# A minibinder against the helix, strand and loop of an Lrp/AsnC domain

A phenylalanine on a loop, just past the end of a β-strand, is the landmark of this binding site. Together with that strand and a neighbouring helix, it forms a patch on the target, an Lrp/AsnC ligand binding domain-containing protein from Bacteroidales.

Target sequence: MGHHQLDNLDYKILKLIASNARIPFLEVARECNVSGAAIHQRVQKLTNLGIIKGSEFTLDSNRIGFETCAYIGVYLQTPGQFKEVMDKLQNIPEVVECHYTTGKYDMFLKIYARNNNHLLQIIHTKLQPLGLARTESIISFKEAFRRQLPIENISTYEKAESNYTTGNEESGEEPVKKKRGRKSNSAI

Starting design, an 88-residue minibinder: GKNELYTIMLWDSETGEDIPEVVREKRLKRILKVAKRYYKETKDKDLKKVYDAFIAFINFRLEYGDASEQGDRVIFQKSDVEDIIDEA

Computed backbone of the complex, before any changes:
Amino acid sequence: MGHHQLDNLDYKILKLIASNARIPFLEVARECNVSGAAIHQRVQKLTNLGIIKGSEFTLDSNRIGFETCAYIGVYLQTPGQFKEVMDKLQNIPEVVECHYTTGKYDMFLKIYARNNNHLLQIIHTKLQPLGLARTESIISFKEAFRRQLPIENISTYEKAESNYTTGNEESGEEPVKKKRGRKSNSAI
Amino acid sequence: GKNELYTIMLWDSETGEDIPEVVREKRLKRILKVAKRYYKETKDKDLKKVYDAFIAFINFRLEYGDASEQGDRVIFQKSDVEDIIDEA
Repeated sequence: MGHHQLDNLDYKILKLIASNARIPFLEVARECNVSGAAIHQRVQKLTNLGIIKGSEFTLDSNRIGFETCAYIGVYLQTPGQFKEVMDKLQNIPEVVECHYTTGKYDMFLKIYARNNNHLLQIIHTKLQPLGLARTESIISFKEAFRRQLPIENISTYEKAESNYTTGNEESGEEPVKKKRGRKSNSAI
Repeated sequence: GKNELYTIMLWDSETGEDIPEVVREKRLKRILKVAKRYYKETKDKDLKKVYDAFIAFINFRLEYGDASEQGDRVIFQKSDVEDIIDEA
């Protein structure tokens, strides 16, 4: 929960713009039964809060020459490397996602390449010089689907949660303290 | 050298384990030849993509050596490529 709770109008605006980022604000105003000025103010608020981070067209990567998509698990040599490696990864345009993760990897990347040979060259010439302990690559041959979040008013979720009769506590969220230098990632 | 060992990492979905298939260079070259034939002959467009990646991986390893000391791996489904490996 942030400093500002979102109301029903905020969620309706988000739902409309998430399904069509080019929707005219006057049309949003009509759908929400409010003024155009109200929409402008709400969108500005949502942007200033960092809830709206921007917009982009979705592209068919294969049709523009990116024939290979891969996910790469990264083992760091020490936990202190994370920020340095992340900063360097930002300068590698083929790396389109970078995640700090639980599980066996320290970082999880998504890479697009022109083809499989180009992927292997990226790993060899751009990733290995970062001083990583290990990388493991999984090539994605088909993106079955990608879609936006299920945008719903969170207070509706909180009301439904409070109606449950299970008096037992939920296990807390897993701590995301996934930092340690795997100093003995044994060579295989 | 011709005694150098190469690792092909396989995921075995039946056991849930990574299986290192360790081969000498001569066998790796035979695997490459068999993989190229499977690539040409397959009518399964998804398997064709797997074989293309497998061929690229083998060529890369033959050029740059086994990546075990460099710590990079490409993981293949065992069921996708085991017939190629076993034939070689």

None of these binders was made or assayed, so every structure and binding effect described here is a prediction.

In the starting model, the binder's second helix ran from the target's loop residue Phe141 to its helical residues Asn116, Leu120 and His124. The binder's third strand paired with the target's backbone at Thr135 and Ser137. Throughout, residues numbered above 100 belong to the target and the rest to the binder. Each step edited the running best, and only a variant that ranked better replaced it.

## The second helix and the loop beyond it

Step 1, Q70F, left predicted binding unchanged. Gln70, in the loop before the binder's third strand, had only grazed the target's His124, Gln128 and Ala133. The pose shifted, but the phenylalanine merely brushed Ala133 and Arg134, apparently finding nowhere to bury its ring.

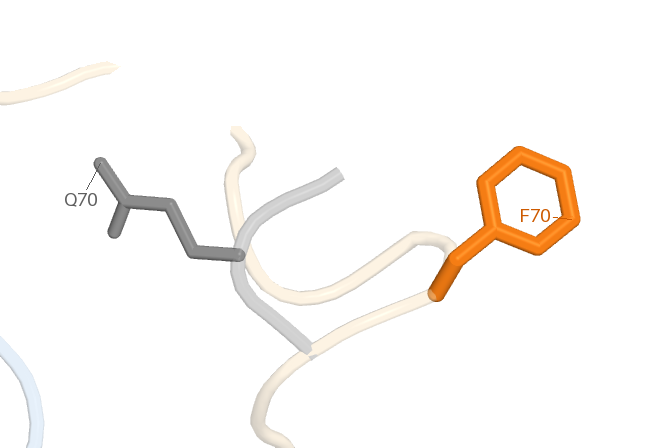
Q70F is shown with the old binder laid onto the new pose, old side chain gray and new one orange; target residues, blue in the close-ups, are too distant to appear here. These views use one predicted model apiece and draw its polar contacts as dashes; the text goes by what most predictions agree on, which may be fewer bonds.

Step 2 made V50I, which ranked about the same as the start. Valine and isoleucine both rested against the target's Phe141 from the second helix, and the extra carbon brought no evident advantage.

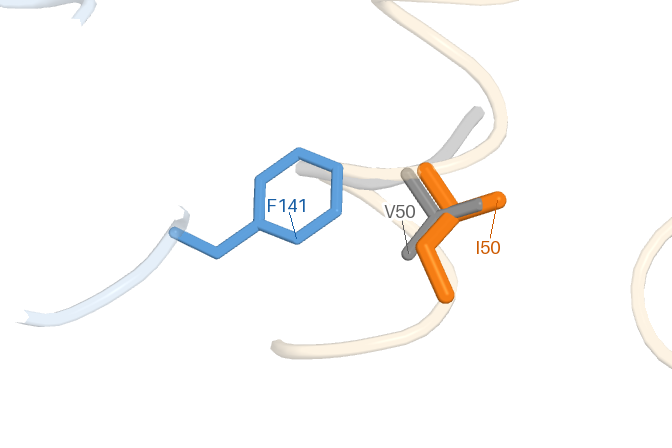
V50I is shown beside the target's Phe141.

With R61M in step 3, the modelled interaction got stronger, and the variant became the running best. Neither side chain at this second-helix position kept a lasting contact with the target. However, the pose shifted, bringing the binder's Phe57 against Leu120 and giving Asp72 a hydrogen bond to Gln128. The benefit was probably indirect, a matter of how the binder was seated.

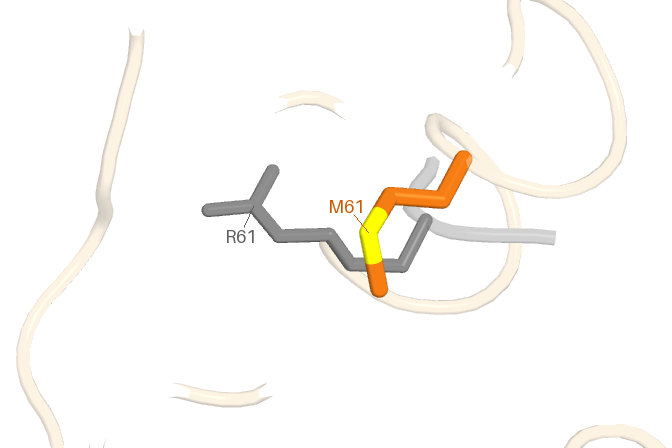
R61M is shown with no target residue near enough to draw.

Step 4 tried Q70Y, and predicted binding was reduced. In the running best, Gln70 hydrogen-bonded to the target's Gln128. Tyrosine lay against that residue and made a backbone hydrogen bond to it, but the bond from Asp72 to Gln128 disappeared. The new packing may not have repaid that loss.

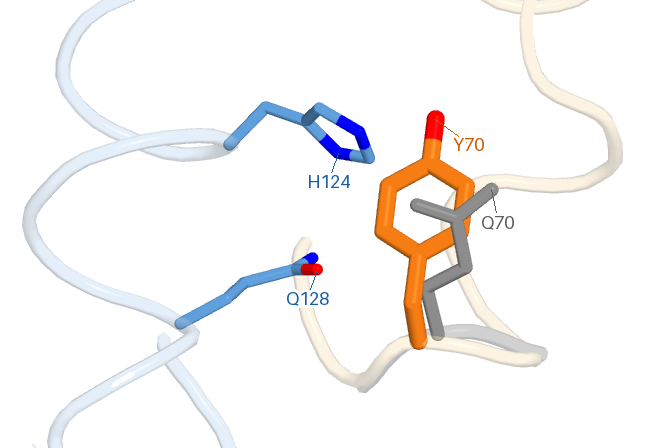
Q70Y is shown with the target's His124 and Gln128.

## The paired strands and their surroundings

D72G, in step 5, ranked worse. From the third strand, Asp72 had leaned on the target's Ile123 and hydrogen-bonded to Gln128 and Thr135, whereas glycine hardly reached the target. Gly71 gained a backbone hydrogen bond to Thr135, but Phe57 lost its packing on Leu120 and Gln70 its bond to Gln128. Removing the side chain probably left a gap, and glycine also tends to loosen strands.

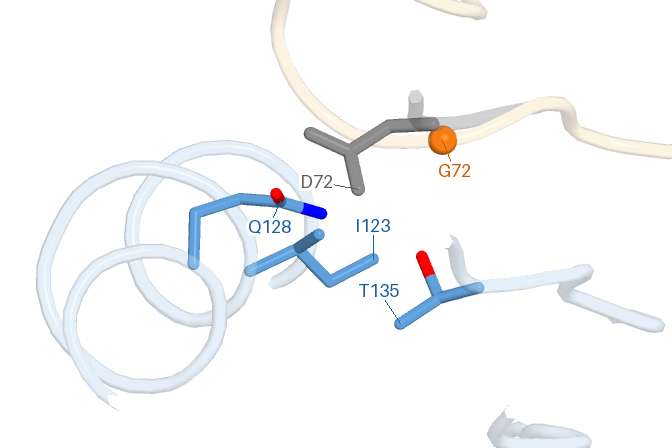
D72G is shown with the target's Ile123, Gln128 and Thr135.

Step 6, S13E+L47D, was predicted to diminish binding. Position 13 lies in a binder loop and position 47 in the second helix, and neither engaged the target consistently before or after. The contacts do not explain the result. Replacing a helical leucine with aspartate could strain the binder's own fold, but neither edit was tried alone.

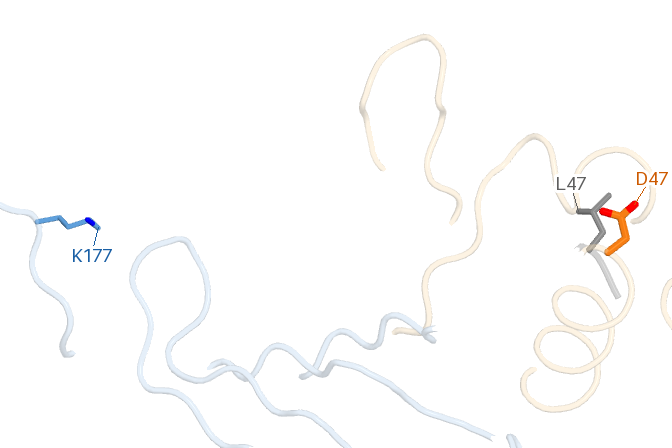
L47D is shown with the target's Lys177.

After D18E in step 7, the modelled interaction got weaker. Asp18, on the binder's second strand, had only skimmed the target's Lys104. The longer glutamate formed a salt bridge with it, but also came close to the negatively charged Glu136. Repulsion from one neighbour may have outweighed attraction to the other.

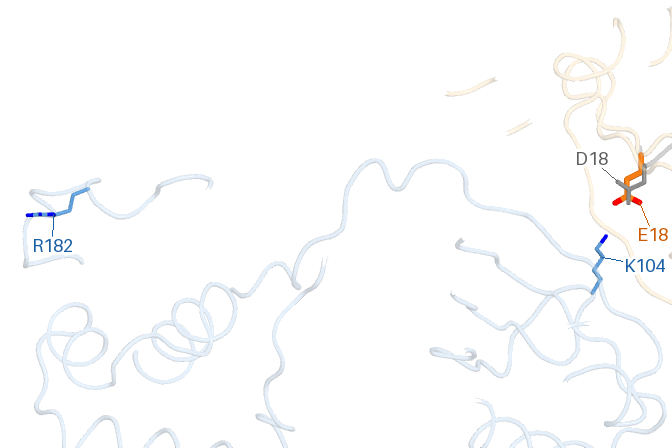
D18E is shown with the target's Lys104 and Arg182.

Step 8 combined F60L+R73V and ranked far worse. On the second helix, Phe60 had covered the target's Leu120 and His124, while leucine reached only Leu120. On the third strand, valine preserved the backbone pairing with Thr135 and Ser137 but gave up Arg73's packing and salt bridge with Glu136. It also removed a positive charge near the target's Arg134, evidently without enough compensation. Either edit, or both, could have caused the drop.

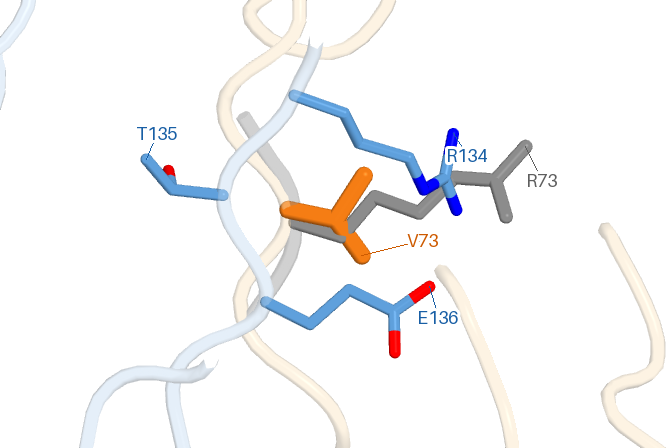
R73V is shown with the target's Arg134, Thr135 and Glu136.

Predicted binding was unchanged by D72H in step 9, so aspartate stayed. Histidine sat against the target's Ile123 and Thr135 and hydrogen-bonded to Thr135 and Ser137. Meanwhile, Gln128 lost its bonds to binder positions 70 and 72, which suggests an even trade.

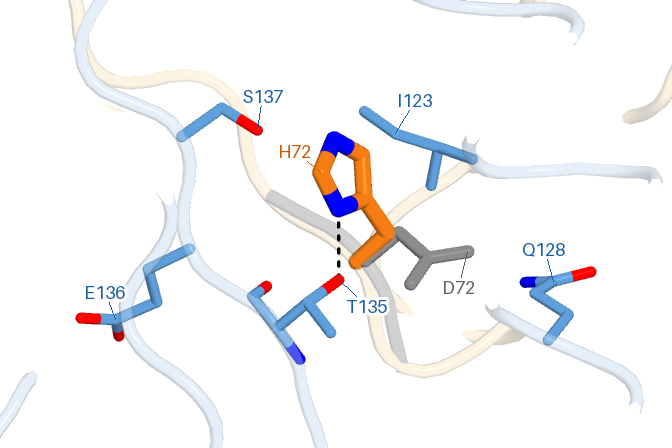
D72H is shown among the target's Ile123, Gln128, Thr135, Glu136 and Ser137.

Step 10, D72I, was predicted to boost binding and was carried forward. Isoleucine gave up aspartate's hydrogen bonds and settled against the target's Ile123 and Gln128. The design improved even though Phe57 eased off Leu120 and Gln70 lost a hydrogen bond to Gln128. A nonpolar side chain plausibly costs less to bury beside Ile123 than a charge does, and isoleucine's β-branched shape, forking right next to the backbone, suits a strand.

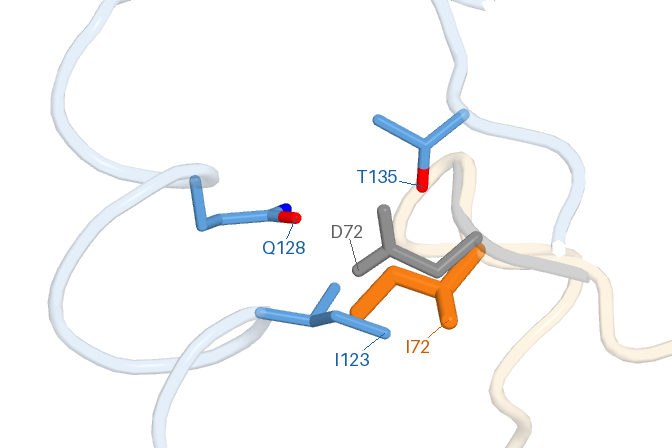
D72I is shown with the target's Ile123, Gln128 and Thr135.

## Facing the target's helix

In step 11, F57D ranked far worse, and the variant could not be placed on the target with any confidence. Phe57 had been making only light contact with the target's Leu120. Its ring may support the binder's second helix, or a charge may be poorly tolerated so near that leucine. Without a reliable pose, both explanations remain tentative.

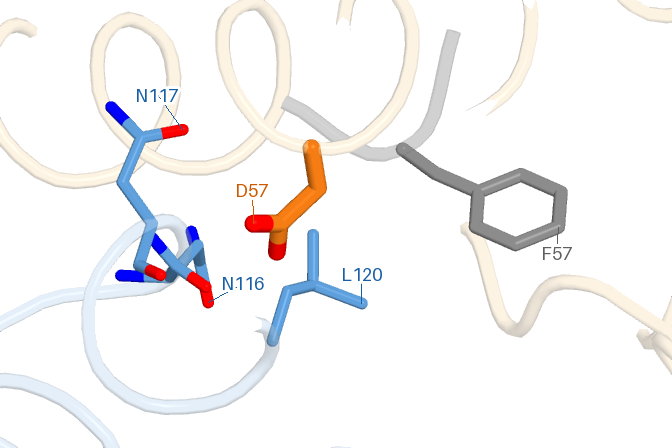
F57D is shown laid onto the earlier design's pose, near the target's Asn116, Asn117 and Leu120.

Step 12 made I72L, and predicted binding was reduced. Leucine still met the target's Ile123 but no longer packed against Gln128. Because the two side chains are isomers, shape and strand preference seem to matter here beyond hydrophobicity alone.

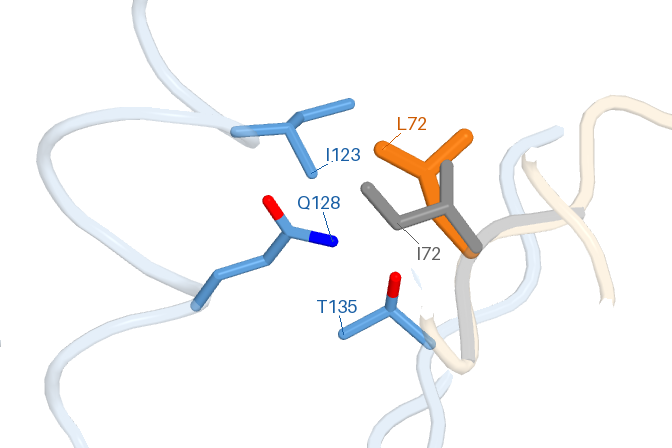
I72L is shown with the target's Ile123, Gln128 and Thr135.

The modelled interaction got much weaker with D52E+A56I in step 13. Both second-helix positions had faced the target's Asn116, with Asp52 hydrogen-bonded to it and Ala56 tucked against it. Glutamate lost the bond, and isoleucine pressed on both Asn116 and Asn117. The pose shifted, adding contacts from Phe57 to Leu120 and from Ile72 to His124. Extra bulk may have pushed the helix out of a close fit, though the two edits cannot be separated.

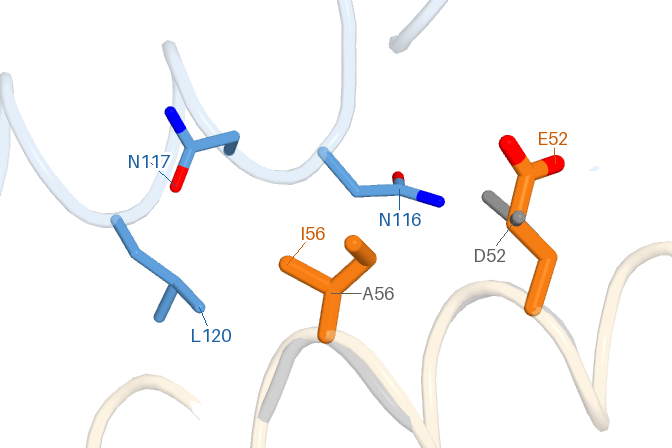
D52E+A56I is shown with the target's Asn116, Asn117 and Leu120, the old binder laid onto the new pose.

## Around the rim of the interface

K78L, in step 14, made no appreciable difference to predicted binding and was not kept. Neither lysine nor leucine held a contact with the target from this spot on the binder's third helix.

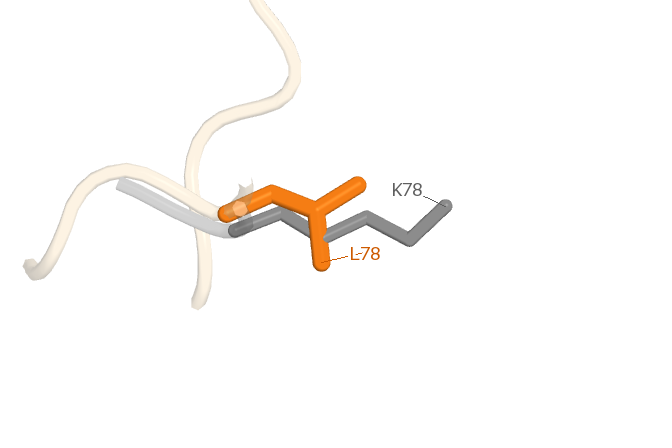
K78L is shown with no target residue within drawing range.

Step 15, Q70I, ranked worse. The loop's backbone hydrogen bond to the target's Gln128 survived, and Ile72 even gained contact with His124, so the contacts offer no clear cause. Like phenylalanine and tyrosine in earlier backgrounds, isoleucine failed to improve on glutamine.

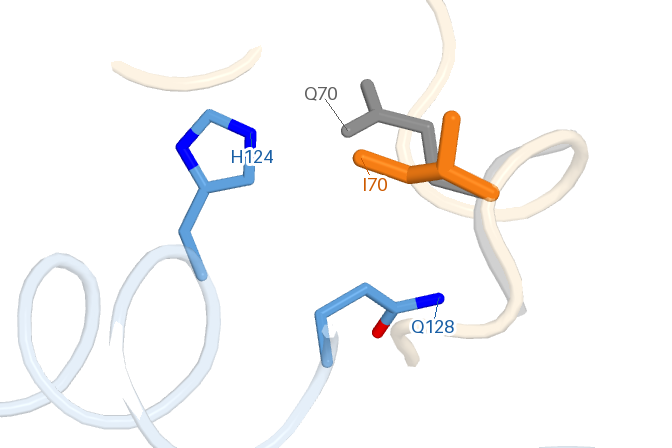
Q70I is shown with the target's His124 and Gln128.

Step 16 paired S68E+D80Y, and predicted binding was improved, making this the running best. Neither original residue had a steady partner on the target. Glu68, in the binder's loop, now formed a salt bridge with Arg134, while Tyr80 on the third helix lay against Phe141.

The second helix's contacts also rearranged. Asp46 gained packing on Phe141 and a salt bridge with Lys142, while Lys49 lost its hydrogen bond to the Phe141 backbone and Ala53 its packing on that residue. Charge pairing and aromatic packing are both plausible contributors, but no variant isolated either edit.

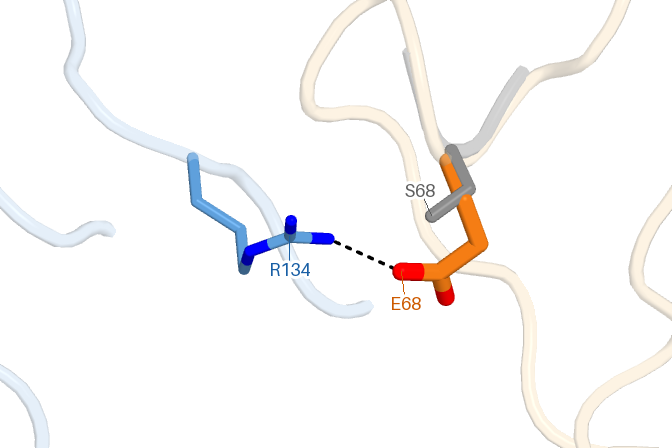
S68E is shown with the target's Arg134.

With A53S in step 17, the modelled interaction held level, and alanine stayed. Both small side chains only grazed the target's Asn116 and Ile139 from the second helix, and serine's hydroxyl gained no hydrogen bond to the target.

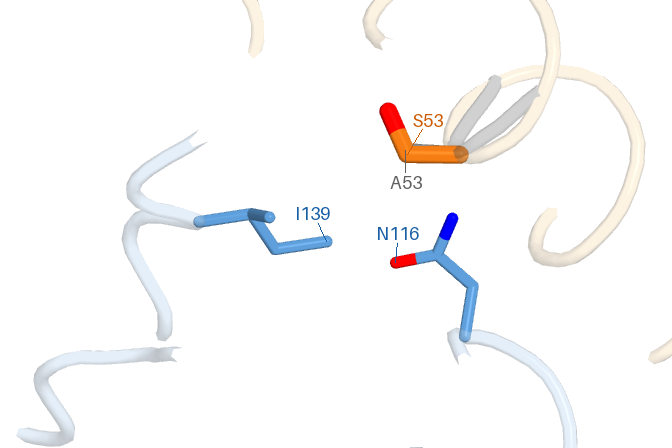
A53S is shown with the target's Asn116 and Ile139.

## The interface as a whole

The best design in the series came from step 16. It carried R61M+S68E+D72I+D80Y and ranked far better than the start, with a confidently predicted interface.

Final sequence: GKNELYTIMLWDSETGEDIPEVVREKRLKRILKVAKRYYKETKDKDLKKVYDAFIAFINFMLEYGDAEEQGIRVIFQKSYVEDIIDEA

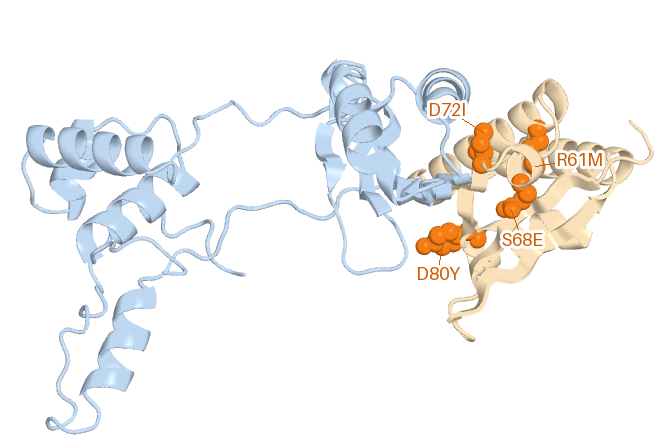
The whole final complex is shown with the target pale blue, the binder pale orange and the side chains that differ from the start as orange spheres.

Along the target's strand, the predictions favor backbone pairing from the binder's Gly71, Arg73 and Ile75 to Thr135 and Ser137. Complementary charges accompanied that pairing in the best design, with Arg73 meeting Glu136 and Glu68 meeting Arg134. At position 72, they favor a nonpolar, β-branched side chain against Ile123, since isoleucine led every alternative tried.

Against the target's helix, the favored design used aromatic Phe60 and Tyr64 to cover Leu120 and His124, and short Asp52 and small Ala56 beside Asn116. Phe57 and Met61 were preferred despite little direct contact. At the target's loop, Asp46, Lys49, Val50 and Tyr80 surrounded Phe141. The evidence for positions 52, 56, 60, 68, 73 and 80 came only from paired edits.

The predictions argue against aspartate at binder position 57, glycine at 72, a longer acid at 18 and bulky nonpolar or aromatic replacements for Gln70. They also strongly disfavor enlarging both residues that face Asn116, or trimming Phe60 and Arg73 together.